# Refining a minibinder against uridine kinase

The target is uridine kinase from *Deinococcus radiodurans*.

Target sequence: MSGPGTPFVIGVAGGSGSGKTTVTRRVIETVGREGVAVLNQDNYYRDQSDIPFESRLHTNYDHPAAFDWALLREQLDALLAGVPIEMPEYDFTQHTRAAHTTRVLPGRVVVLEGFFALYDEELRSRMGLKVFVDADADVRFIRRLLRDTQERGRTPESVIEQYLGFVRPMHLSFVEPTKRYADVIIPHGGMNEPALDMLAARIRVMAQRD

Starting binder sequence: GIPPEDSPETQALLRDAIMFAENIPTDDPAFMRKRAKFFLRSTAPLFGLDLSEARLDEFAEFVVEEALAAKRAKRAAEQ

The predicted pose of the binder on its target:
Amino acid sequence: MSGPGTPFVIGVAGGSGSGKTTVTRRVIETVGREGVAVLNQDNYYRDQSDIPFESRLHTNYDHPAAFDWALLREQLDALLAGVPIEMPEYDFTQHTRAAHTTRVLPGRVVVLEGFFALYDEELRSRMGLKVFVDADADVRFIRRLLRDTQERGRTPESVIEQYLGFVRPMHLSFVEPTKRYADVIIPHGGMNEPALDMLAARIRVMAQRD
Amino acid sequence: GIPPEDSPETQALLRDAIMFAENIPTDDPAFMRKRAKFFLRSTAPLFGLDLSEARLDEFAEFVVEEALAAKRAKRAAEQ
């Protein structure tokens, strides 16, 4: 049982572009920036500095095993104990952990944001609220298609093949099933103001507990 | 099912690969094998496994067979 003064932990999951960041921003607006510690799960990919760069290019970054769960659990527990952490940063150009960290101070609320935020049972057991932000698959695909063809020089055919043959199956296999753990599913992401209002009201109550 | 004599890491990899392959939206075995092999090659190192090309081919074949059987069973139950 958590005692008085134990931080309130919120897990925010959902696919890329689902509106997770909008939910996190709303938590900060509700509680105040100084009261919220944010853990971005994308920073917790495993350190790959000990393998060649070429090998890092082929790692399956969409699989849960790509993440350093032990570090994430350790650092969440530290924040819950009132201890500042040095959150890793991930260098997406070098595909490994960056040399520098981000200092994160304890807050009355801790947000864990990431598409696998609800995947790990130990992390889930620390959460007072589990949110899944559900984005329409067709909208997410269209955004990917436009970005990849307009900004990355890919053909529509290659984007479609990779999406159908890999991106979508990975999401359905490893991200989507974690929706069953959510206390709240927010359809339409950041466009769902009534759901965000309800969430904010709950967080306000939990953040004011003494 | 997954042979029990394989290591726990290999068993976990194959379970995840089968789940992945079940979600490929086509039943074309050649397409499924290509994607399953891609999954296995990119994911096996995360499990500490260094698979030869021959093992990747063998595992991809197994994964596709299991995924197709699961897809067929699911469709039969829906009818």

Every structure and outcome here comes from computation, with no affinity measured in the laboratory.

## Candidate 1

With N23F + F31S + P45W in the binder, computed binding stays about the same, so the starting design remains the current lead. In helix 1, F23 still lies against target P169 and L172 but cannot make asparagine's hydrogen bond to target S173. In helix 2, the small S31 loses touch with target G165, while W45 reaches target I51 and hydrogen bonds to target Q48 and T59. Gains and losses may be cancelling.

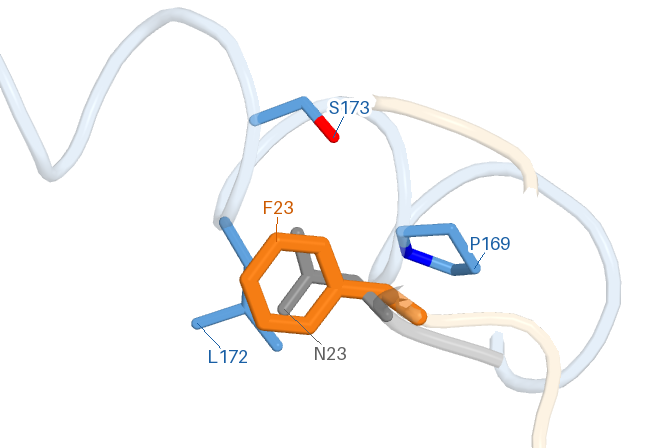
N23F beside target P169, L172 and S173, with the old side chain in gray, the new one in orange and target residues in blue. The close-ups each come from a single predicted structure, whose polar contacts are dashed; a bond that most other predictions lack is treated as absent in the text.

## Candidate 2

S42T comes out slightly ahead in the prediction and becomes the current lead. This helix 2 position rests against N60 in a target loop, and the backbones share a hydrogen bond. Threonine preserves that arrangement and also meets target H58. Its extra methyl group plausibly covers a little more surface than serine can.

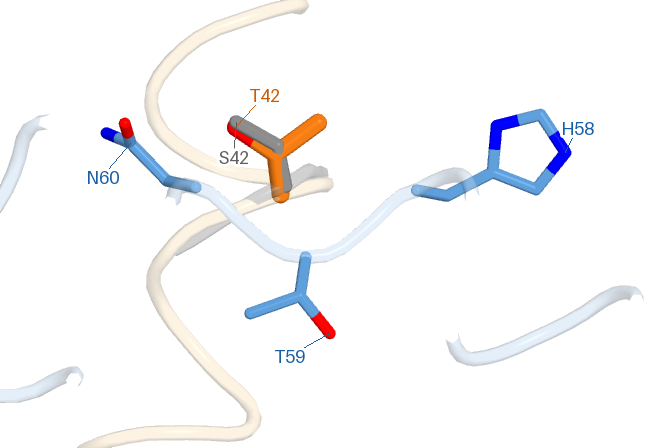
S42T with target H58, T59 and N60.

## Candidate 3

M19H + T43H + L46W is far less likely to bind, by the model, and is discarded. In the current lead, M19 in helix 1 contacts target S173. In helix 2, T43 hydrogen bonds to target N60, and L46 nestles among target T59, N60, A65 and A66. The mutant cannot be placed reliably on the target, so its contacts are unknown. Bulky rings at 43 and 46 may crowd the target loop, but no single mutation can be blamed.

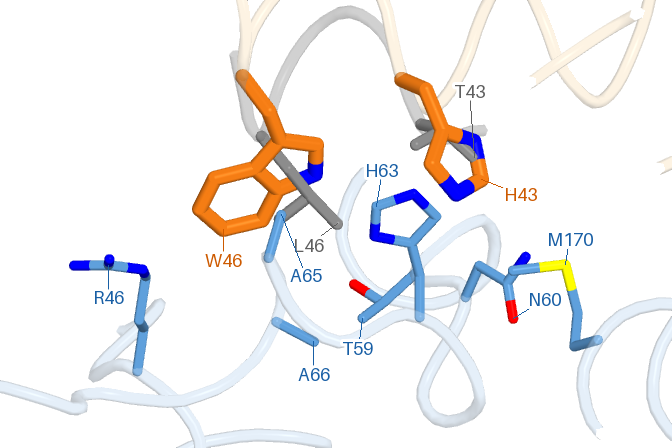
L46W and T43H among target residues including T59, N60, H63, A65 and A66.

## Candidate 4

L46V alone sends computed binding sharply down, and leucine stays. Valine still touches target A65 and A66 but no longer reaches target T59 and N60. Farther away, binder R35 loses its hydrogen bonds to target Q162 and G165, hinting that the binder shifts. Leucine and valine are both hydrophobic, so the likely issue is reach: the shorter side chain cannot span from the target's helix to its loop.

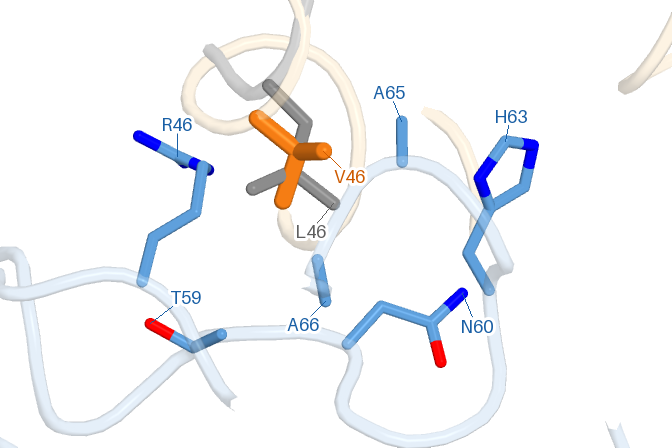
L46V near target T59, N60, A65 and A66.

## Candidate 5

R35Y + F39T + T43S makes a much poorer predicted binder and is dropped. All three mutations lie in helix 2. In the current lead, R35 hydrogen bonds to target Q162 and G165, T43 does so to target N60, and F39 sits among target H63, F166, M170 and F174. No dependable arrangement emerges for the mutant complex. Removing the F39 ring from that largely nonpolar patch is a plausible cause, though the other mutations may contribute.

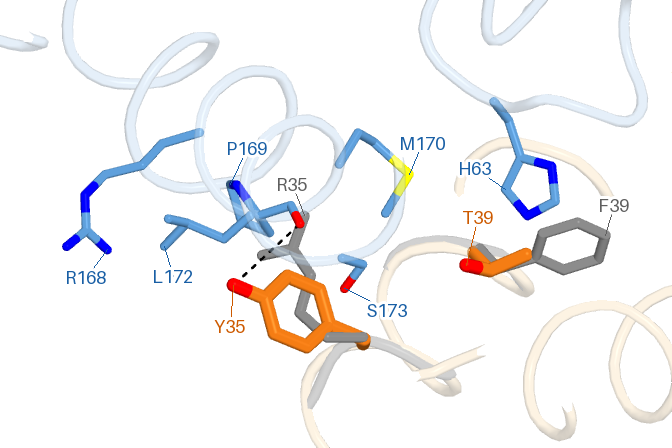
R35Y and F39T, with the old binder laid onto the new pose, near target H63, P169, M170 and S173.

## Candidate 6

With F20Y, the design is predicted to bind worse, so phenylalanine is retained. Either ring at this helix 1 position lies against target F166, P169 and M170. Tyrosine's hydroxyl adds a hydrogen bond to the backbone of target G165, but binder R35 loses its own bonds to that backbone and to target Q162. The new bond may merely displace existing ones while bringing a polar group into a greasy site.

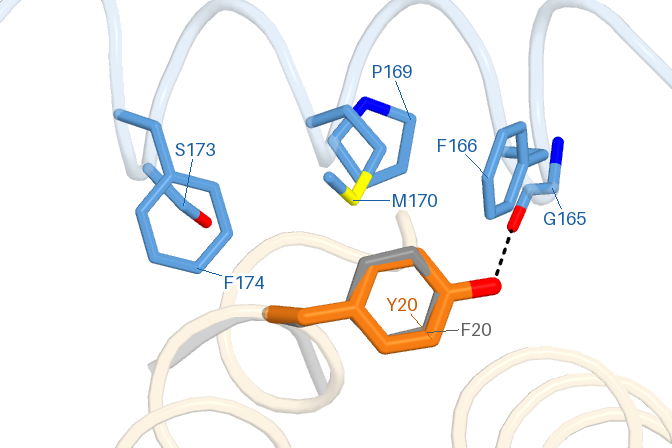
F20Y with target G165, F166, P169 and M170.

## Candidate 7

Computed binding goes up slightly with P25D, which joins the current lead. In the loop after binder helix 1, proline touches target L164, whereas aspartate only grazes target R168. Binder R35 also loses its hydrogen bond to target Q162. Attraction between opposite charges could help, but no salt bridge appears, and the contacts do not clearly explain the small gain.

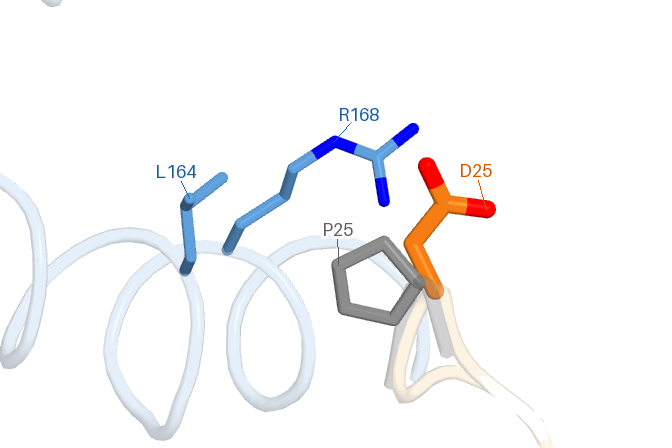
P25D beside target L164 and R168.

## Candidate 8

F38K leaves the prediction essentially level and is not adopted. Lysine lies against target F166 just as this helix 2 phenylalanine does, presumably using the hydrocarbon part of its chain. Elsewhere, binder F20 gains a backbone hydrogen bond with target S173, and binder F31 slips off target G165. An aromatic ring seems optional at position 38.

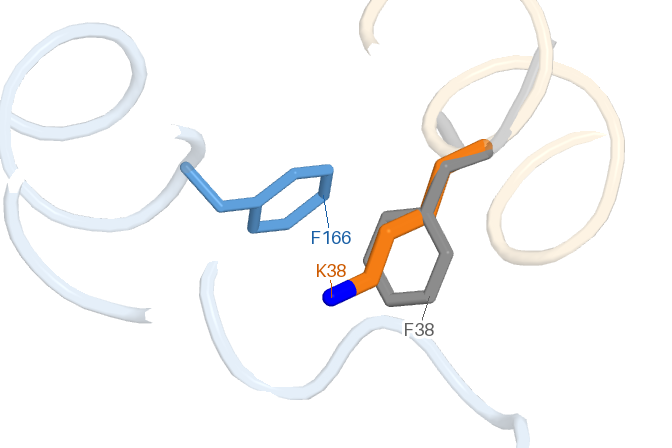
F38K next to target F166.

## Candidate 9

A12R + T42S + A69E is about as likely to bind as the current lead, by the model, and is set aside. R12 in helix 1 just brushes target Y119, while position 69 in helix 3 makes no lasting target contact before or after. S42 gives up target H58 but keeps the backbone hydrogen bond to target N60. So little changes at the interface that a tie is reasonable.

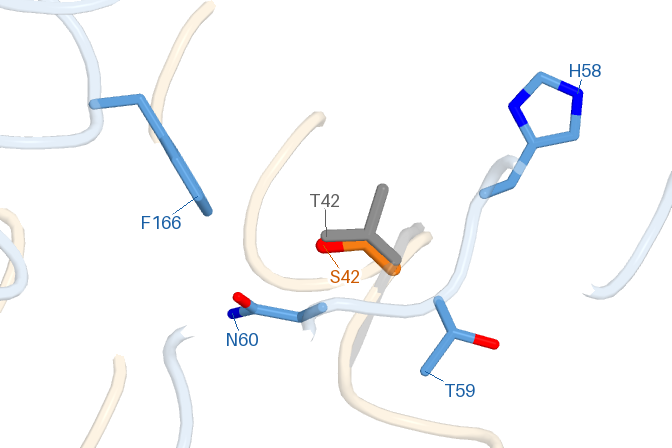
T42S with target H58, T59, N60 and F166.

## Candidate 10

D25P + R35E + F38K brings no real change in computed binding, and the current lead stands. P25 regains contact with target L164, and K38 stays against target F166. E35 still touches target G165 but puts a negative charge near target E161. Any repulsion may be mild, or offset by other changes, such as a new contact between binder F31 and target E161.

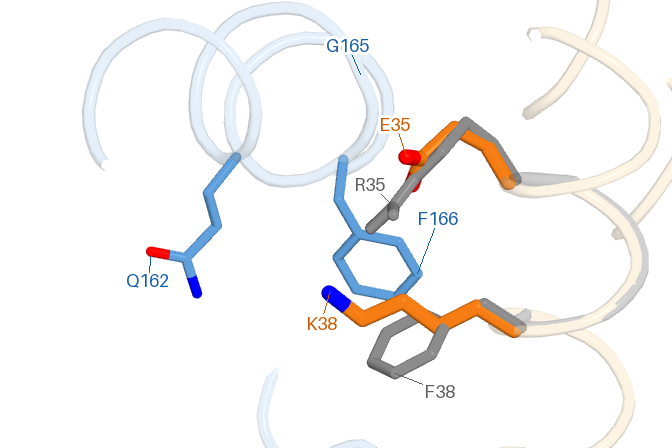
R35E and F38K beside target Q162, G165 and F166.

## Candidate 11

T43D falls far behind in the prediction and is rejected. Like threonine, aspartate at this helix 2 position hydrogen bonds to target N60 and touches target H63. Its neighbors in the binder are disturbed, however: T42 and L46 both lose contact with target N60, including the backbone hydrogen bond from T42. A carboxylate is costly to shield from water, and accommodating it may disrupt the fit against the target loop.

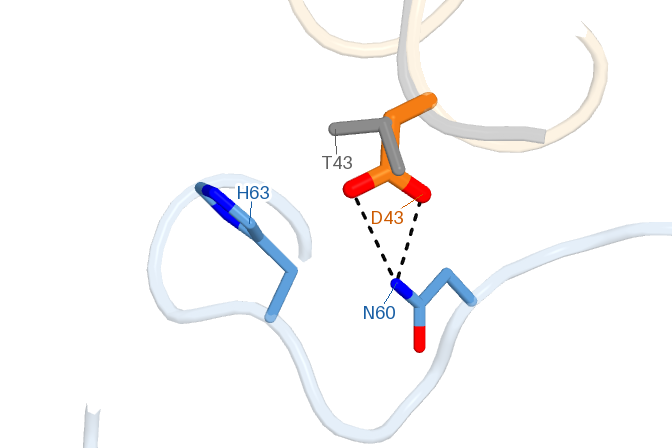
T43D with target N60 and H63.

## Candidate 12

D25W + R35Q + L46H is predicted to bind about as well as the current lead, which is kept. W25 meets target L164, and Q35 hydrogen bonds to the backbone of target G165. H46 stays against target A65 and A66 and hydrogen bonds to the backbone of target N60. Unlike valine, histidine still links the target's helix and loop. That may be why it is tolerated, although the accompanying mutations could mask a cost.

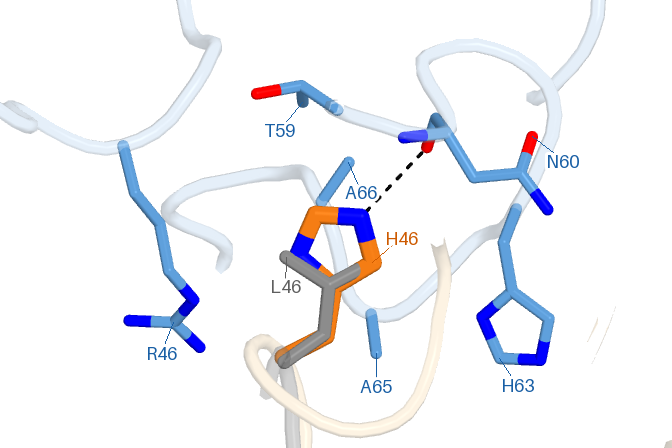
L46H near target T59, N60, A65 and A66.

## Candidate 13

M19I + R35W + K74R gives a better predicted binder, and all three mutations enter the current lead. Where R35 touches only target G165, W35 spreads across target E161, Q162, G165 and F166 and hydrogen bonds to E161. Nearby, binder F31 gains contact with target E161 and L164.

Glycine has no side chain, so target G165 probably leaves room for a broad ring to lie against the helix. I19 keeps methionine's contacts with target S173, and position 74 in helix 3 still has no stable target contact. Tryptophan is thus the likeliest contributor, though this candidate does not isolate it.

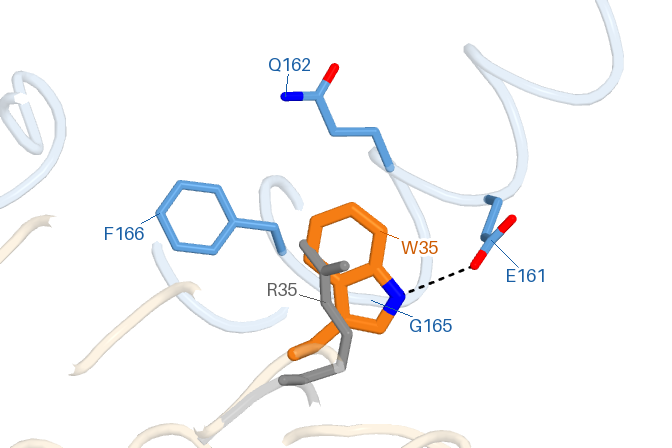
R35W with target E161, Q162, G165 and F166.

## Candidate 14

Computed binding holds steady with D25Q, so aspartate remains. Glutamine rests against target R168 and hydrogen bonds to it, where aspartate hardly makes contact. An extra bond need not bring a benefit: at a loop position on the rim of the interface, it may simply replace bonds to water, and the mutation also removes a complementary charge.

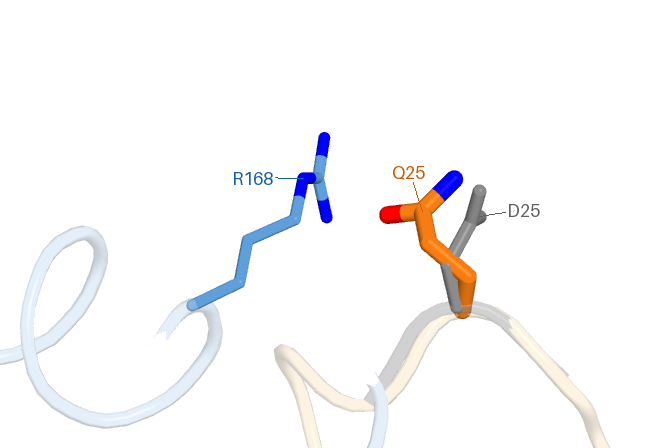
D25Q beside target R168.

## Candidate 15

T42S on its own finishes about even in the prediction, and the current lead keeps threonine. Serine again loses target H58 while holding the backbone hydrogen bond to target N60. Binder W35 also loses its hydrogen bond to target E161. Together with candidates 2 and 9, this suggests that threonine's advantage is small at most.

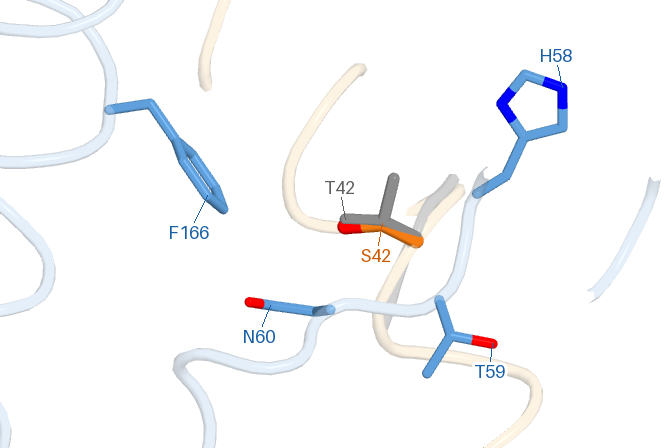
T42S near target H58, T59, N60 and F166.

## Candidate 16

F31R + W35F + T42S is less likely to bind, by the model, and is not carried forward. F31 covers target E161, L164 and G165, but R31 only skims E161. The smaller ring of F35 loses target F166 and cannot hydrogen bond to target E161. S42 loses target H58, but since T42S alone makes little difference, the decline probably comes from position 31, position 35 or both.

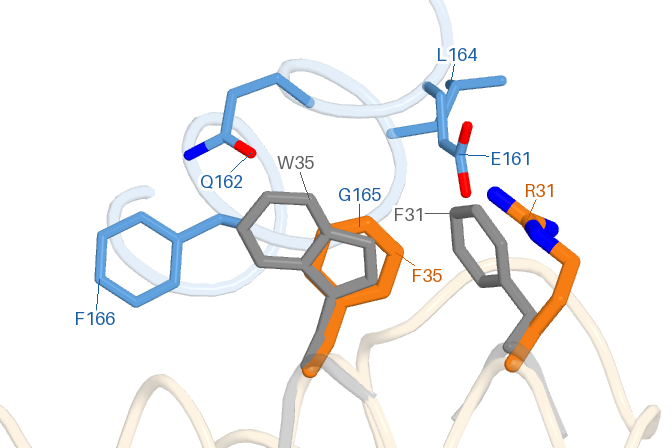
W35F and F31R with target E161, Q162, L164, G165 and F166.

## Candidate 17

I24L is neither a better nor a poorer predicted binder, so isoleucine stays. Leucine in this binder loop keeps contact with target P169 and extends to target G165. Meanwhile, target E161 loses its contact with binder F31 and its hydrogen bond with binder W35. Swapping similar hydrophobic side chains appears to redistribute contacts without a net gain.

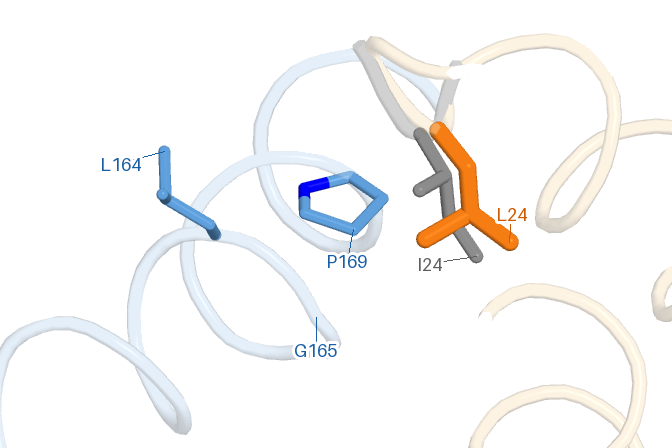
I24L beside target L164, G165 and P169.

## Candidate 18

With W35G, computed binding goes down, and tryptophan is kept. Glycine retains only a faint contact with target G165, giving up target E161, Q162 and F166, and binder F31 also loses target E161. This single mutation supports a real role for tryptophan, although glycine may also loosen helix 2. Surface coverage probably matters more than the ring's hydrogen bond, which candidates 15 and 17 lose at no evident cost.

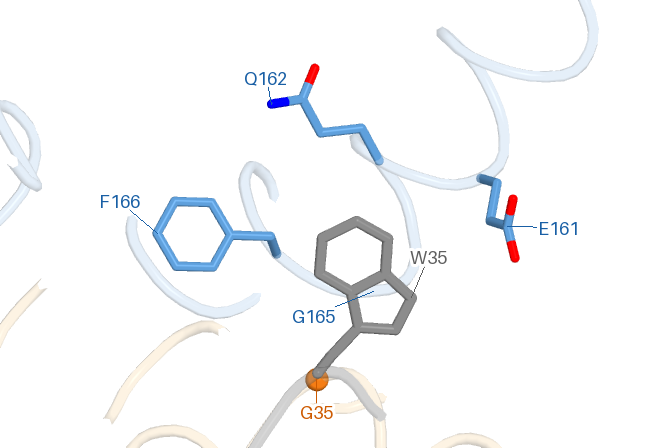
W35G with target E161, Q162, G165 and F166.

## The final design

Candidate 13 is the best overall and is predicted to bind far better than the starting design. It carries M19I + P25D + R35W + S42T + K74R, and its interface is modelled with confidence.

Final binder sequence: GIPPEDSPETQALLRDAIIFAENIDTDDPAFMRKWAKFFLRTTAPLFGLDLSEARLDEFAEFVVEEALAAKRARRAAEQ

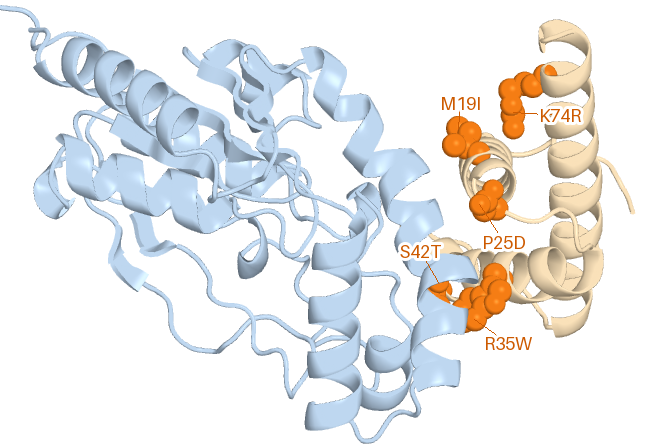
The final complex, with the target in pale blue, the binder in pale orange and side chains that differ from the start as orange spheres.

## What this target wants from a binder

The predictions favor broad hydrophobic coverage of the target's helical stretch from E161 to F174. Binder F20 and F39 meet the patch around target F166 and M170, while F31 and W35 cover the surface around target G165. Tryptophan appears best among the residues tried at 35. Isoleucine or leucine at binder position 24 suits target P169.

Around target N60, the predictions favor a close fit with uncharged side chains. Binder position 42 can be threonine or serine, both preserving the backbone hydrogen bond, and 43 is best left as threonine. Position 46 seems to need the reach to link target N60 with A65 and A66, as leucine does and histidine may.

Polar contacts complete the modelled interface: binder D16 hydrogen bonds to target H63, binder I19 (through a backbone bond) and N23 to target S173, and binder K34 forms a salt bridge with target E161. None of these is tested in isolation. Binder positions 25 and 38 accept quite different side chains.

The predictions argue against aspartate at binder position 43, valine at 46, tyrosine at 20 and glycine at 35. With less certainty, because the mutations come in groups, they also discourage enlarging 43 and 46 together, shrinking F39, or replacing F31 and W35 together. A new hydrogen bond is no guarantee of better predicted binding, so judge each mutation by what its neighbors lose as well as by what it gains.